# Reading a minibinder's interface with a cotton Agenet domain protein

The starting design is a 76-residue helical minibinder that rests against the strands and loops of an Agenet domain-containing protein from Gossypium.

Target sequence: MMESETDNAEASKAGTGNILEESDQKTKEKEEEFSEGAHVEVTNIDGDGSNPAWFAATIVKPVGNNRYLIRFETLRTEDDTGFLEKEMDSLHIRPPPPHIPVPHQFKMFDNVDALYKGGWWKGIITRVLPRGSRYKVHFDNNGKVMEFKHSDLRLHLDWIDRKWTKPSPGVHL

Starting binder: QLSEKEKRLKKKKEILIIFYEDYEEFKKKLEKDDDDDDDDDEYLDFEYQIKEIYNAAYFSKNPEFRELFDELFDSQ

Predicted complex (target, then binder):
Amino acid sequence: MMESETDNAEASKAGTGNILEESDQKTKEKEEEFSEGAHVEVTNIDGDGSNPAWFAATIVKPVGNNRYLIRFETLRTEDDTGFLEKEMDSLHIRPPPPHIPVPHQFKMFDNVDALYKGGWWKGIITRVLPRGSRYKVHFDNNGKVMEFKHSDLRLHLDWIDRKWTKPSPGVHL
Amino acid sequence: QLSEKEKRLKKKKEILIIFYEDYEEFKKKLEKDDDDDDDDDEYLDFEYQIKEIYNAAYFSKNPEFRELFDELFDSQ
Repeated sequence: MMESETDNAEASKAGTGNILEESDQKTKEKEEEFSEGAHVEVTNIDGDGSNPAWFAATIVKPVGNNRYLIRFETLRTEDDTGFLEKEMDSLHIRPPPPHIPVPHQFKMFDNVDALYKGGWWKGIITRVLPRGSRYKVHFDNNGKVMEFKHSDLRLHLDWIDRKWTKPSPGVHL
Repeated sequence: QLSEKEKRLKKKKEILIIFYEDYEEFKKKLEKDDDDDDDDDEYLDFEYQIKEIYNAAYFSKNPEFRELFDELFDSQ
């Protein structure tokens, strides 16, 4: 609940001041959620909402009104001269997921993100192939099952209400 | 309007069915070629995964999952 209220100028000396409670009237200086140069992930949320992809990106600069110019780290311009840049609302931007050690083997029923065409797509392991180097992953958004290398998978975390949510124990039967 | 618990159960049942279908297709493959060393490794990996699912279903708090497992694998 950020309130447009007057974030005060004394917070402009942000050494340790951001630890102070926000109950005090802050000066007009608005804290940006993402700093220039920050690594983030971005999405096109308004598909059917059930399984959006998240793409690695860098914050180029804030542009006001909770919007940012971002540069994709994987998606390139049509003429292939550079990486695509786009202005996006902060609701379509998240910090990179916290680091979770990648298990030596994923297990059936694990919720994962699979790296596909430059983005991370949520899916569920349906099959561990021999020697645990490859996996079949089911994607709700299109009903397809596709095969991925271990290195193209990561454990999934939910991004809900602008917070990382610990994995549900529901993976366990 | 399913609860989160019901959604997870429905999903686990769907995934089990997808795994079962892979197993059935693998068994059809065995009818055509019994000299492939990769088939032996894959057979053992299926057996291991079925055993893991059986153990999880046996200790599951969700009888519907155990019932589905039994329907798919005991009818073989």

Helix 1 lays Ile15, Ile18 and Phe19 across the target's Met108, Phe109, Ile124, Thr126, Arg127 and His138, while Lys11 and Asp22 form salt bridges to Asp140 and Lys136. Helix 2 runs along the target's Arg127 to Arg131, and helix 3 brings Phe65 to Phe109 and Leu173. Throughout, residues numbered above 100 belong to the target and the rest to the binder.

All structures and binding outcomes here are computed, not measured. Each round is compared with the working design, the best so far.

## Helices 1 and 2 across the target's strands

Q: How does Glu14Thr/Gln49Asp, one mutation in each of these helices, compare with the start?

A: It is far less likely to bind, by the model, which finds no reliable pose. Glu14 sits near the like-charged Asp140, while Gln49 touches Val128 and hydrogen-bonds to its backbone. The shorter aspartate may be unable to do the same.

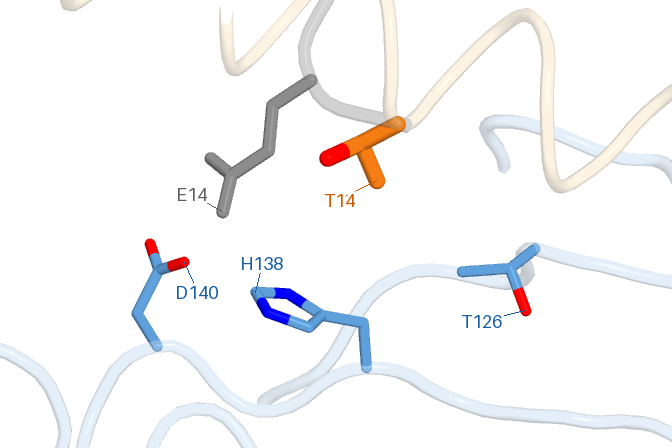
Glu14Thr, overlaid on the earlier pose near Thr126, His138 and Asp140, with the old side chain gray, the new one orange and target residues blue. These views use one predicted model apiece and draw its polar contacts as dashes; the discussion ignores those that don't recur across predictions.

Q: What does Arg8Gln/Lys12Asn do in helix 1?

A: Expected affinity is essentially unchanged. Gln8 gains a hydrogen bond to the Gly170 backbone, which Arg8 only grazes. Asn12 keeps lysine's bond to that backbone but loses its contact with Phe109 and Leu173, so gain and loss may cancel.

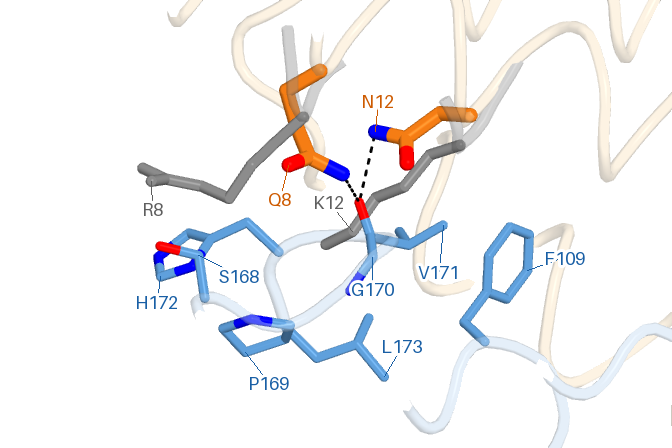
Arg8Gln and Lys12Asn beside the target's Phe109, Gly170 and Leu173.

Q: How does Lys11Arg/Glu42Phe/Ile53Leu fare?

A: It underperforms in silico. Arg11 stays on Ile124 but loses the Asp140 salt bridge and nears the positive Lys122. Phe42 keeps Pro130 but cannot pair with Arg127, while Leu53 touches Phe109 as well as Met108. Losing both bridges together may outweigh the extra packing.

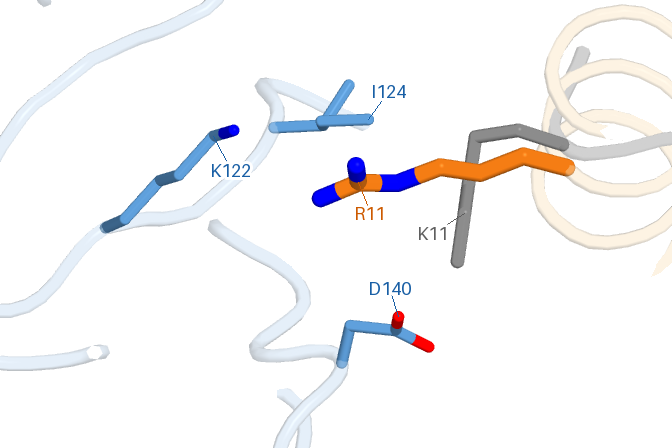
Lys11Arg with the target's Lys122, Ile124 and Asp140.

Q: What happens with Arg8Gln/Ala56Leu?

A: The pair is predicted to stabilize the complex and becomes the working design. Gln8 settles against Gly170, and in helix 2 Leu56 reaches Phe109, where alanine makes no lasting contact. Covering an aromatic ring with a nonpolar side chain is a plausible gain, though neither mutation is tested alone.

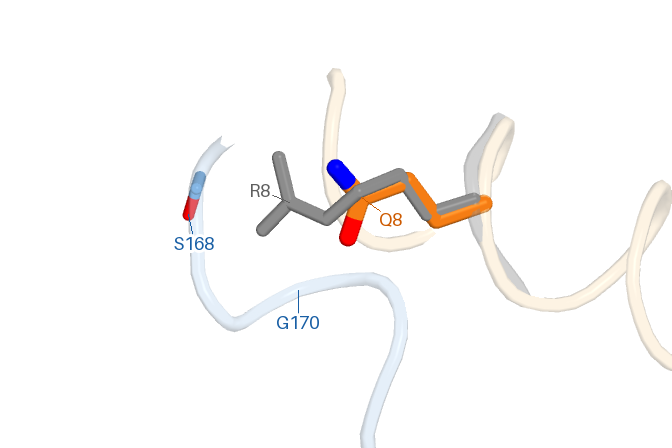
Arg8Gln next to the target's Ser168 and Gly170.

Q: What follows from Lys12Arg/Leu56Tyr/Phe65Val, spread over three helices?

A: Affinity is expected to fall sharply, and no trustworthy pose emerges. All three original residues border Phe109: Lys12 and Leu56 rest on it, and Phe65 brushes it. Two bulkier side chains and a smaller one may spoil the fit around that ring.

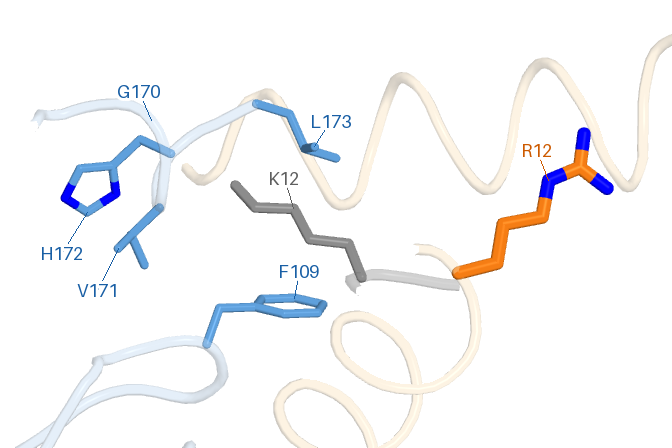
Lys12Arg, overlaid on the earlier pose beside Phe109, Gly170 and Val171.

## Along helix 1 and its neighbouring helix

Q: Where does Gln8Thr/Phe19Thr leave the design?

A: It underperforms by a wide margin in silico. Thr8 loses the Gly170 contact. Thr19 keeps Met108 and hydrogen-bonds to the Thr126 backbone, but gives up phenylalanine's contact with Arg127. Ile15 also leaves Met108 and Ile18 leaves Thr126, suggesting that the smaller side chains loosen the whole helix face.

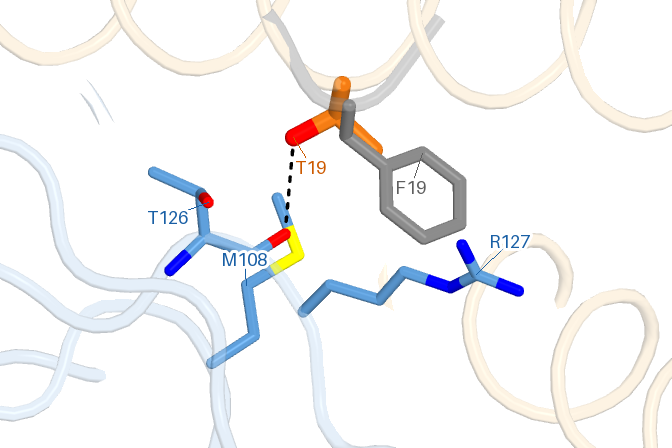
Phe19Thr among the target's Met108, Thr126 and Arg127.

Q: What is the effect of Glu14Asp/Asp22Ile?

A: It is predicted to destabilize the complex severely, leaving no dependable pose. Position 14 keeps the negative charge that lies near Asp140. Asp22 pairs with both Arg127 and Lys136 in the working design, and isoleucine probably suits that positive patch poorly.

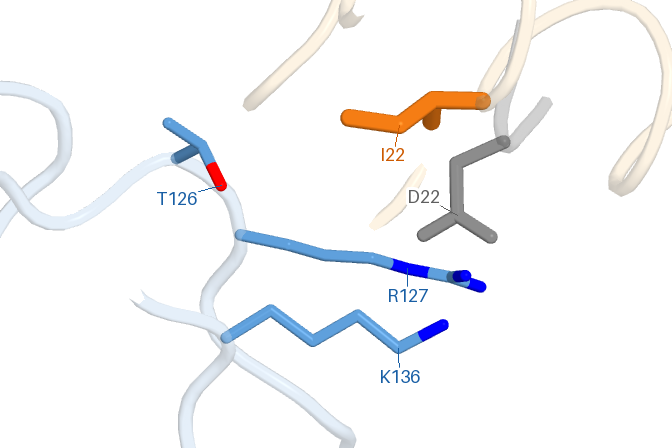
Asp22Ile with the target's Thr126, Arg127 and Lys136.

Q: How does helix 2 respond to Glu42Trp/Gln49Trp?

A: By the model, binding becomes much less likely, and the binder cannot be placed with confidence. The swap removes Glu42's salt bridge to Arg127 and the glutamine that bonds to the Val128 backbone. Two large rings may simply not fit here.

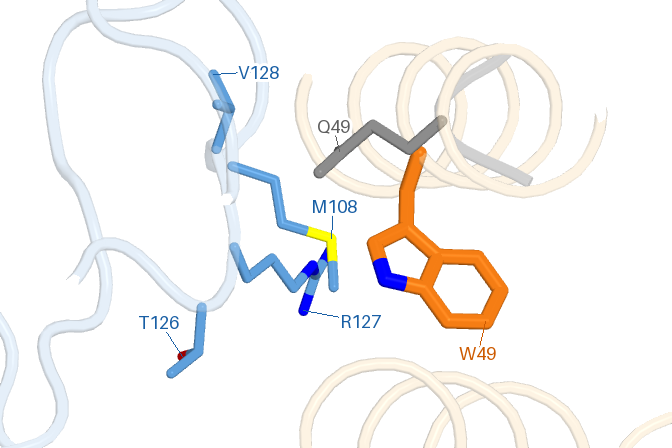
Gln49Trp, overlaid on the earlier pose near Met108, Arg127 and Val128.

Q: What comes of Glu14Pro/Ile15Val/Asp22Ser?

A: A large drop in affinity is expected, with no credible pose. Proline lacks the backbone NH that a helix needs, so it may distort helix 1 beside position 15, where isoleucine touches Met108, Phe109, Ile124, Thr126 and His138. Serine also removes the charge facing Arg127 and Lys136.

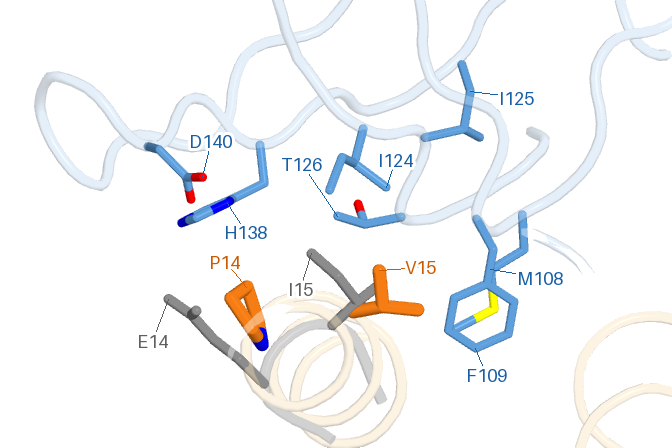
Glu14Pro and Ile15Val, overlaid on the earlier pose near Phe109, Ile124, His138 and Asp140.

Q: And what of Ile15Ala/Asp41Glu?

A: It outperforms the working design in silico and replaces it. Ala15 keeps only Phe109 and Ile124, but Gln8 and Lys11 gain hydrogen bonds to Asn111, and Glu14 no longer crowds Asp140. The smaller residue may let helix 1 reseat. Meanwhile Asp41, which has no steady partner at this stage, becomes a longer glutamate that touches Pro130 and pairs with Arg131. Either change could carry the gain.

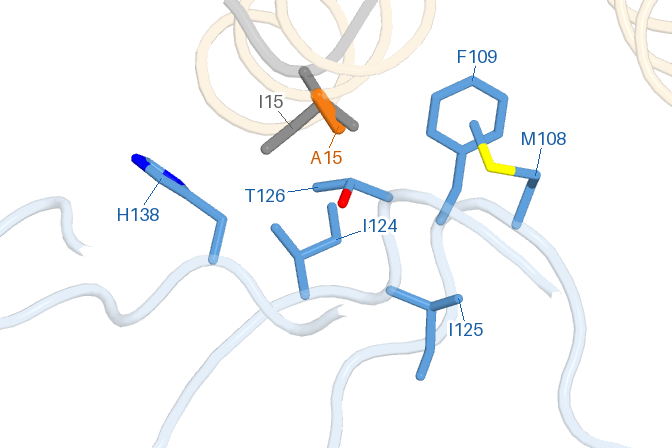
Ile15Ala with the target's Met108, Phe109, Ile124, Thr126 and His138.

## The rim and the Met108 patch

Q: What does Glu4Pro/Lys61Asn change?

A: Predicted stability stays about level. Near the start of helix 1, Glu4 lies by the like-charged Asp158, whereas Pro4 just skims Ser168. Loop position 61 has no consistent target contact in either form, so both sites appear peripheral.

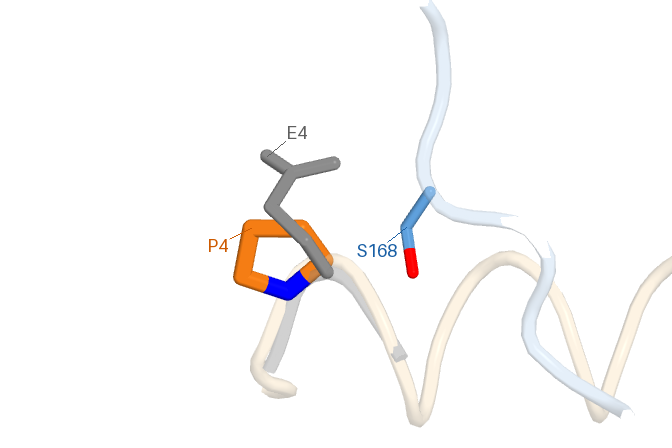
Glu4Pro near the target's Ser168.

Q: How does Lys5Glu/Lys11Arg/Glu42Ala compare?

A: It performs on a par with the working design in silico. Position 5 loses its hold on Leu173, Ala42 drops the Arg127 salt bridge, and Gln8 loses its Asn111 bond. Arg11 this time keeps the Asp140 bridge and adds a hydrogen bond to the Gly123 backbone, perhaps compensating.

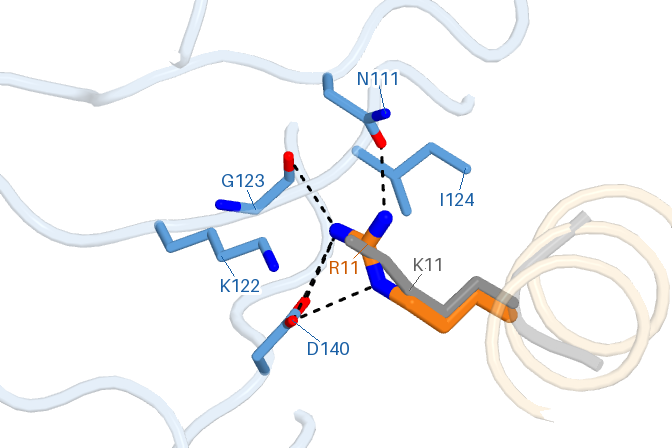
Lys11Arg with the target's Asn111, Gly123, Ile124 and Asp140.

Q: What results from Lys11Arg/Ile53Asn?

A: The variant is about as likely to bind, by the model. Arg11 again adds the Gly123 bond. Asn53 keeps Phe109 but leaves Met108, and Gln49 shifts from Val128 onto Met108. Gln49's backbone bond is therefore apparently dispensable in this setting.

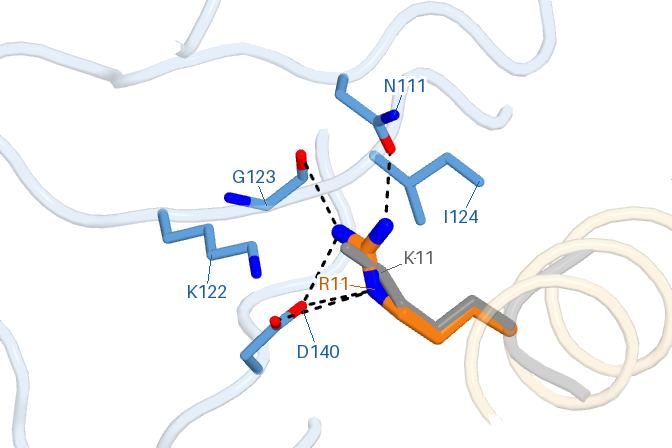
Lys11Arg beside the target's Lys122, Gly123 and Asp140.

Q: What about Glu42Ala/Ile53Asn, both in helix 2?

A: No real change in affinity is expected. Asn53 touches Met108 and Phe109, as isoleucine does. Both Glu42's and Asp45's salt bridges to Arg127 vanish, suggesting that these charge pairs contribute little. The working design remains that of round 10.

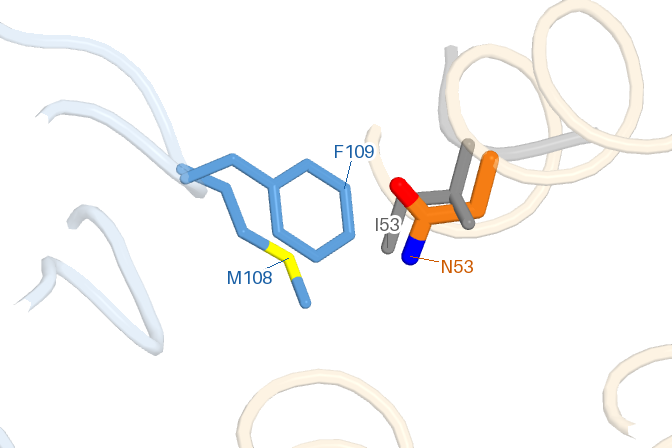
Ile53Asn against the target's Met108 and Phe109.

## The contact faces of helices 1 and 2

Q: What does Gln8Tyr/Leu16Ile do?

A: The mutations are predicted to destabilize the complex. Tyr8 trades glutamine's Asn111 hydrogen bond and Ser168 contact for packing against Asn111 and a bond to the Phe109 backbone. Ile16 touches Phe109 as leucine does, but Ile53 and Phe65 lose that ring, so the cluster around it may be disturbed.

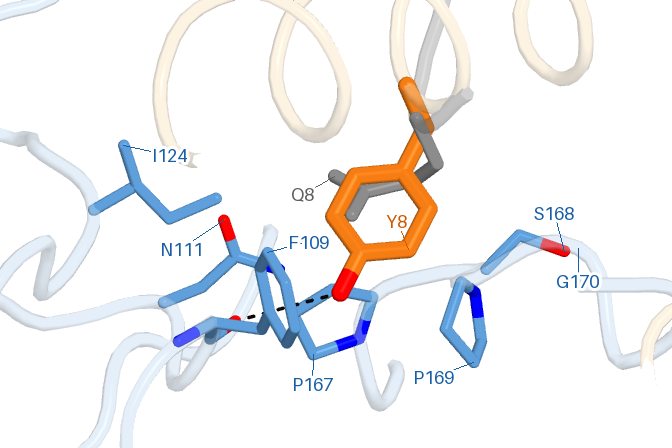
Gln8Tyr among the target's Phe109, Asn111 and Ser168.

Q: How does Lys12Met/Glu42Ala/Asp45Ser perform?

A: It is expected to enhance affinity and becomes the working design. Met12 keeps Phe109 and Val171 and adds Gly170, plausibly because a long uncharged chain suits this nonpolar spot. Ala42 and Ser45 give up salt bridges to Arg127, but Ser45 hydrogen-bonds to Arg127 and the Val128 backbone, and Gln49 now bonds to Arg127 too. Glu42Ala appears in two neutral rounds, which hints at the other mutations without separating them.

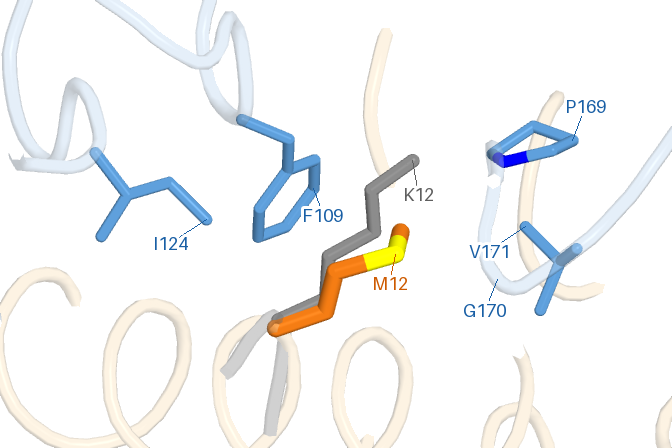
Lys12Met with the target's Phe109, Gly170 and Val171.

Q: What is the outcome of Ile18Asp/Asp22Ser/Glu41Thr?

A: It underperforms badly in silico and yields no convincing pose. Aspartate puts a charge where Ile18 covers Thr126, His138 and Val145. The other mutations remove the acids paired with Lys136 and Arg131, so any of the three could be responsible.

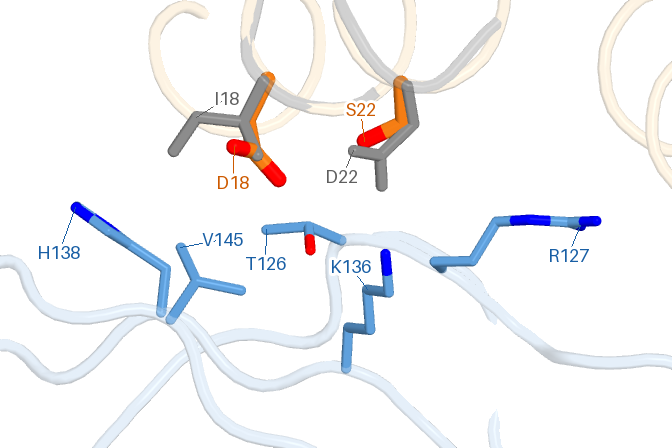
Ile18Asp and Asp22Ser, overlaid on the earlier pose near Thr126, Lys136, His138 and Val145.

## The whole interface

The best design, from round 16, carries Arg8Gln/Lys12Met/Ile15Ala/Asp41Glu/Glu42Ala/Asp45Ser/Ala56Leu. It far outperforms the start in silico, and its interface is modelled with confidence.

Final binder: QLSEKEKQLKKMKEALIIFYEDYEEFKKKLEKDDDDDDDDEAYLSFEYQIKEIYNLAYFSKNPEFRELFDELFDSQ

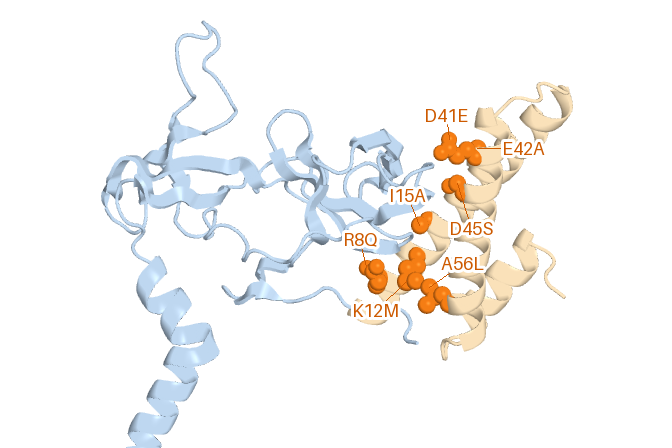
The final complex, with the target pale blue, the binder pale orange and side chains that differ from the start as orange spheres.

The predictions favor nonpolar cover for the target's Phe109, supplied by Met12, Ala15, Leu16, Ile53, Leu56 and Phe65, several of which also reach Val171. Position 15 can be small, and position 53 tolerates asparagine. Alongside, Ile18 covers Thr126, His138 and Val145, while the aromatic Phe19 and Phe46 lie against Arg127.

Around this core, the model favors matched charges: lysine or arginine at 11 for Asp140, aspartate at 22 for Lys136, and glutamate at 41 for Arg131. Neutral hydrogen-bonding side chains serve elsewhere, with Gln8 at Asn111 and Ser45 and Gln49 at Arg127 and Val128. Positions 42 and 45 need not be acidic.

The predictions argue against crowding Phe109, placing tryptophans along helix 2, putting proline in the middle of helix 1, shrinking Phe19 or charging position 18. Every variant that replaces Glu14, Asp22 or Gln49 also fares much worse, although Glu14's contacts do not explain why. These warnings all come from combined mutations, so each is a likely cause rather than an isolated one.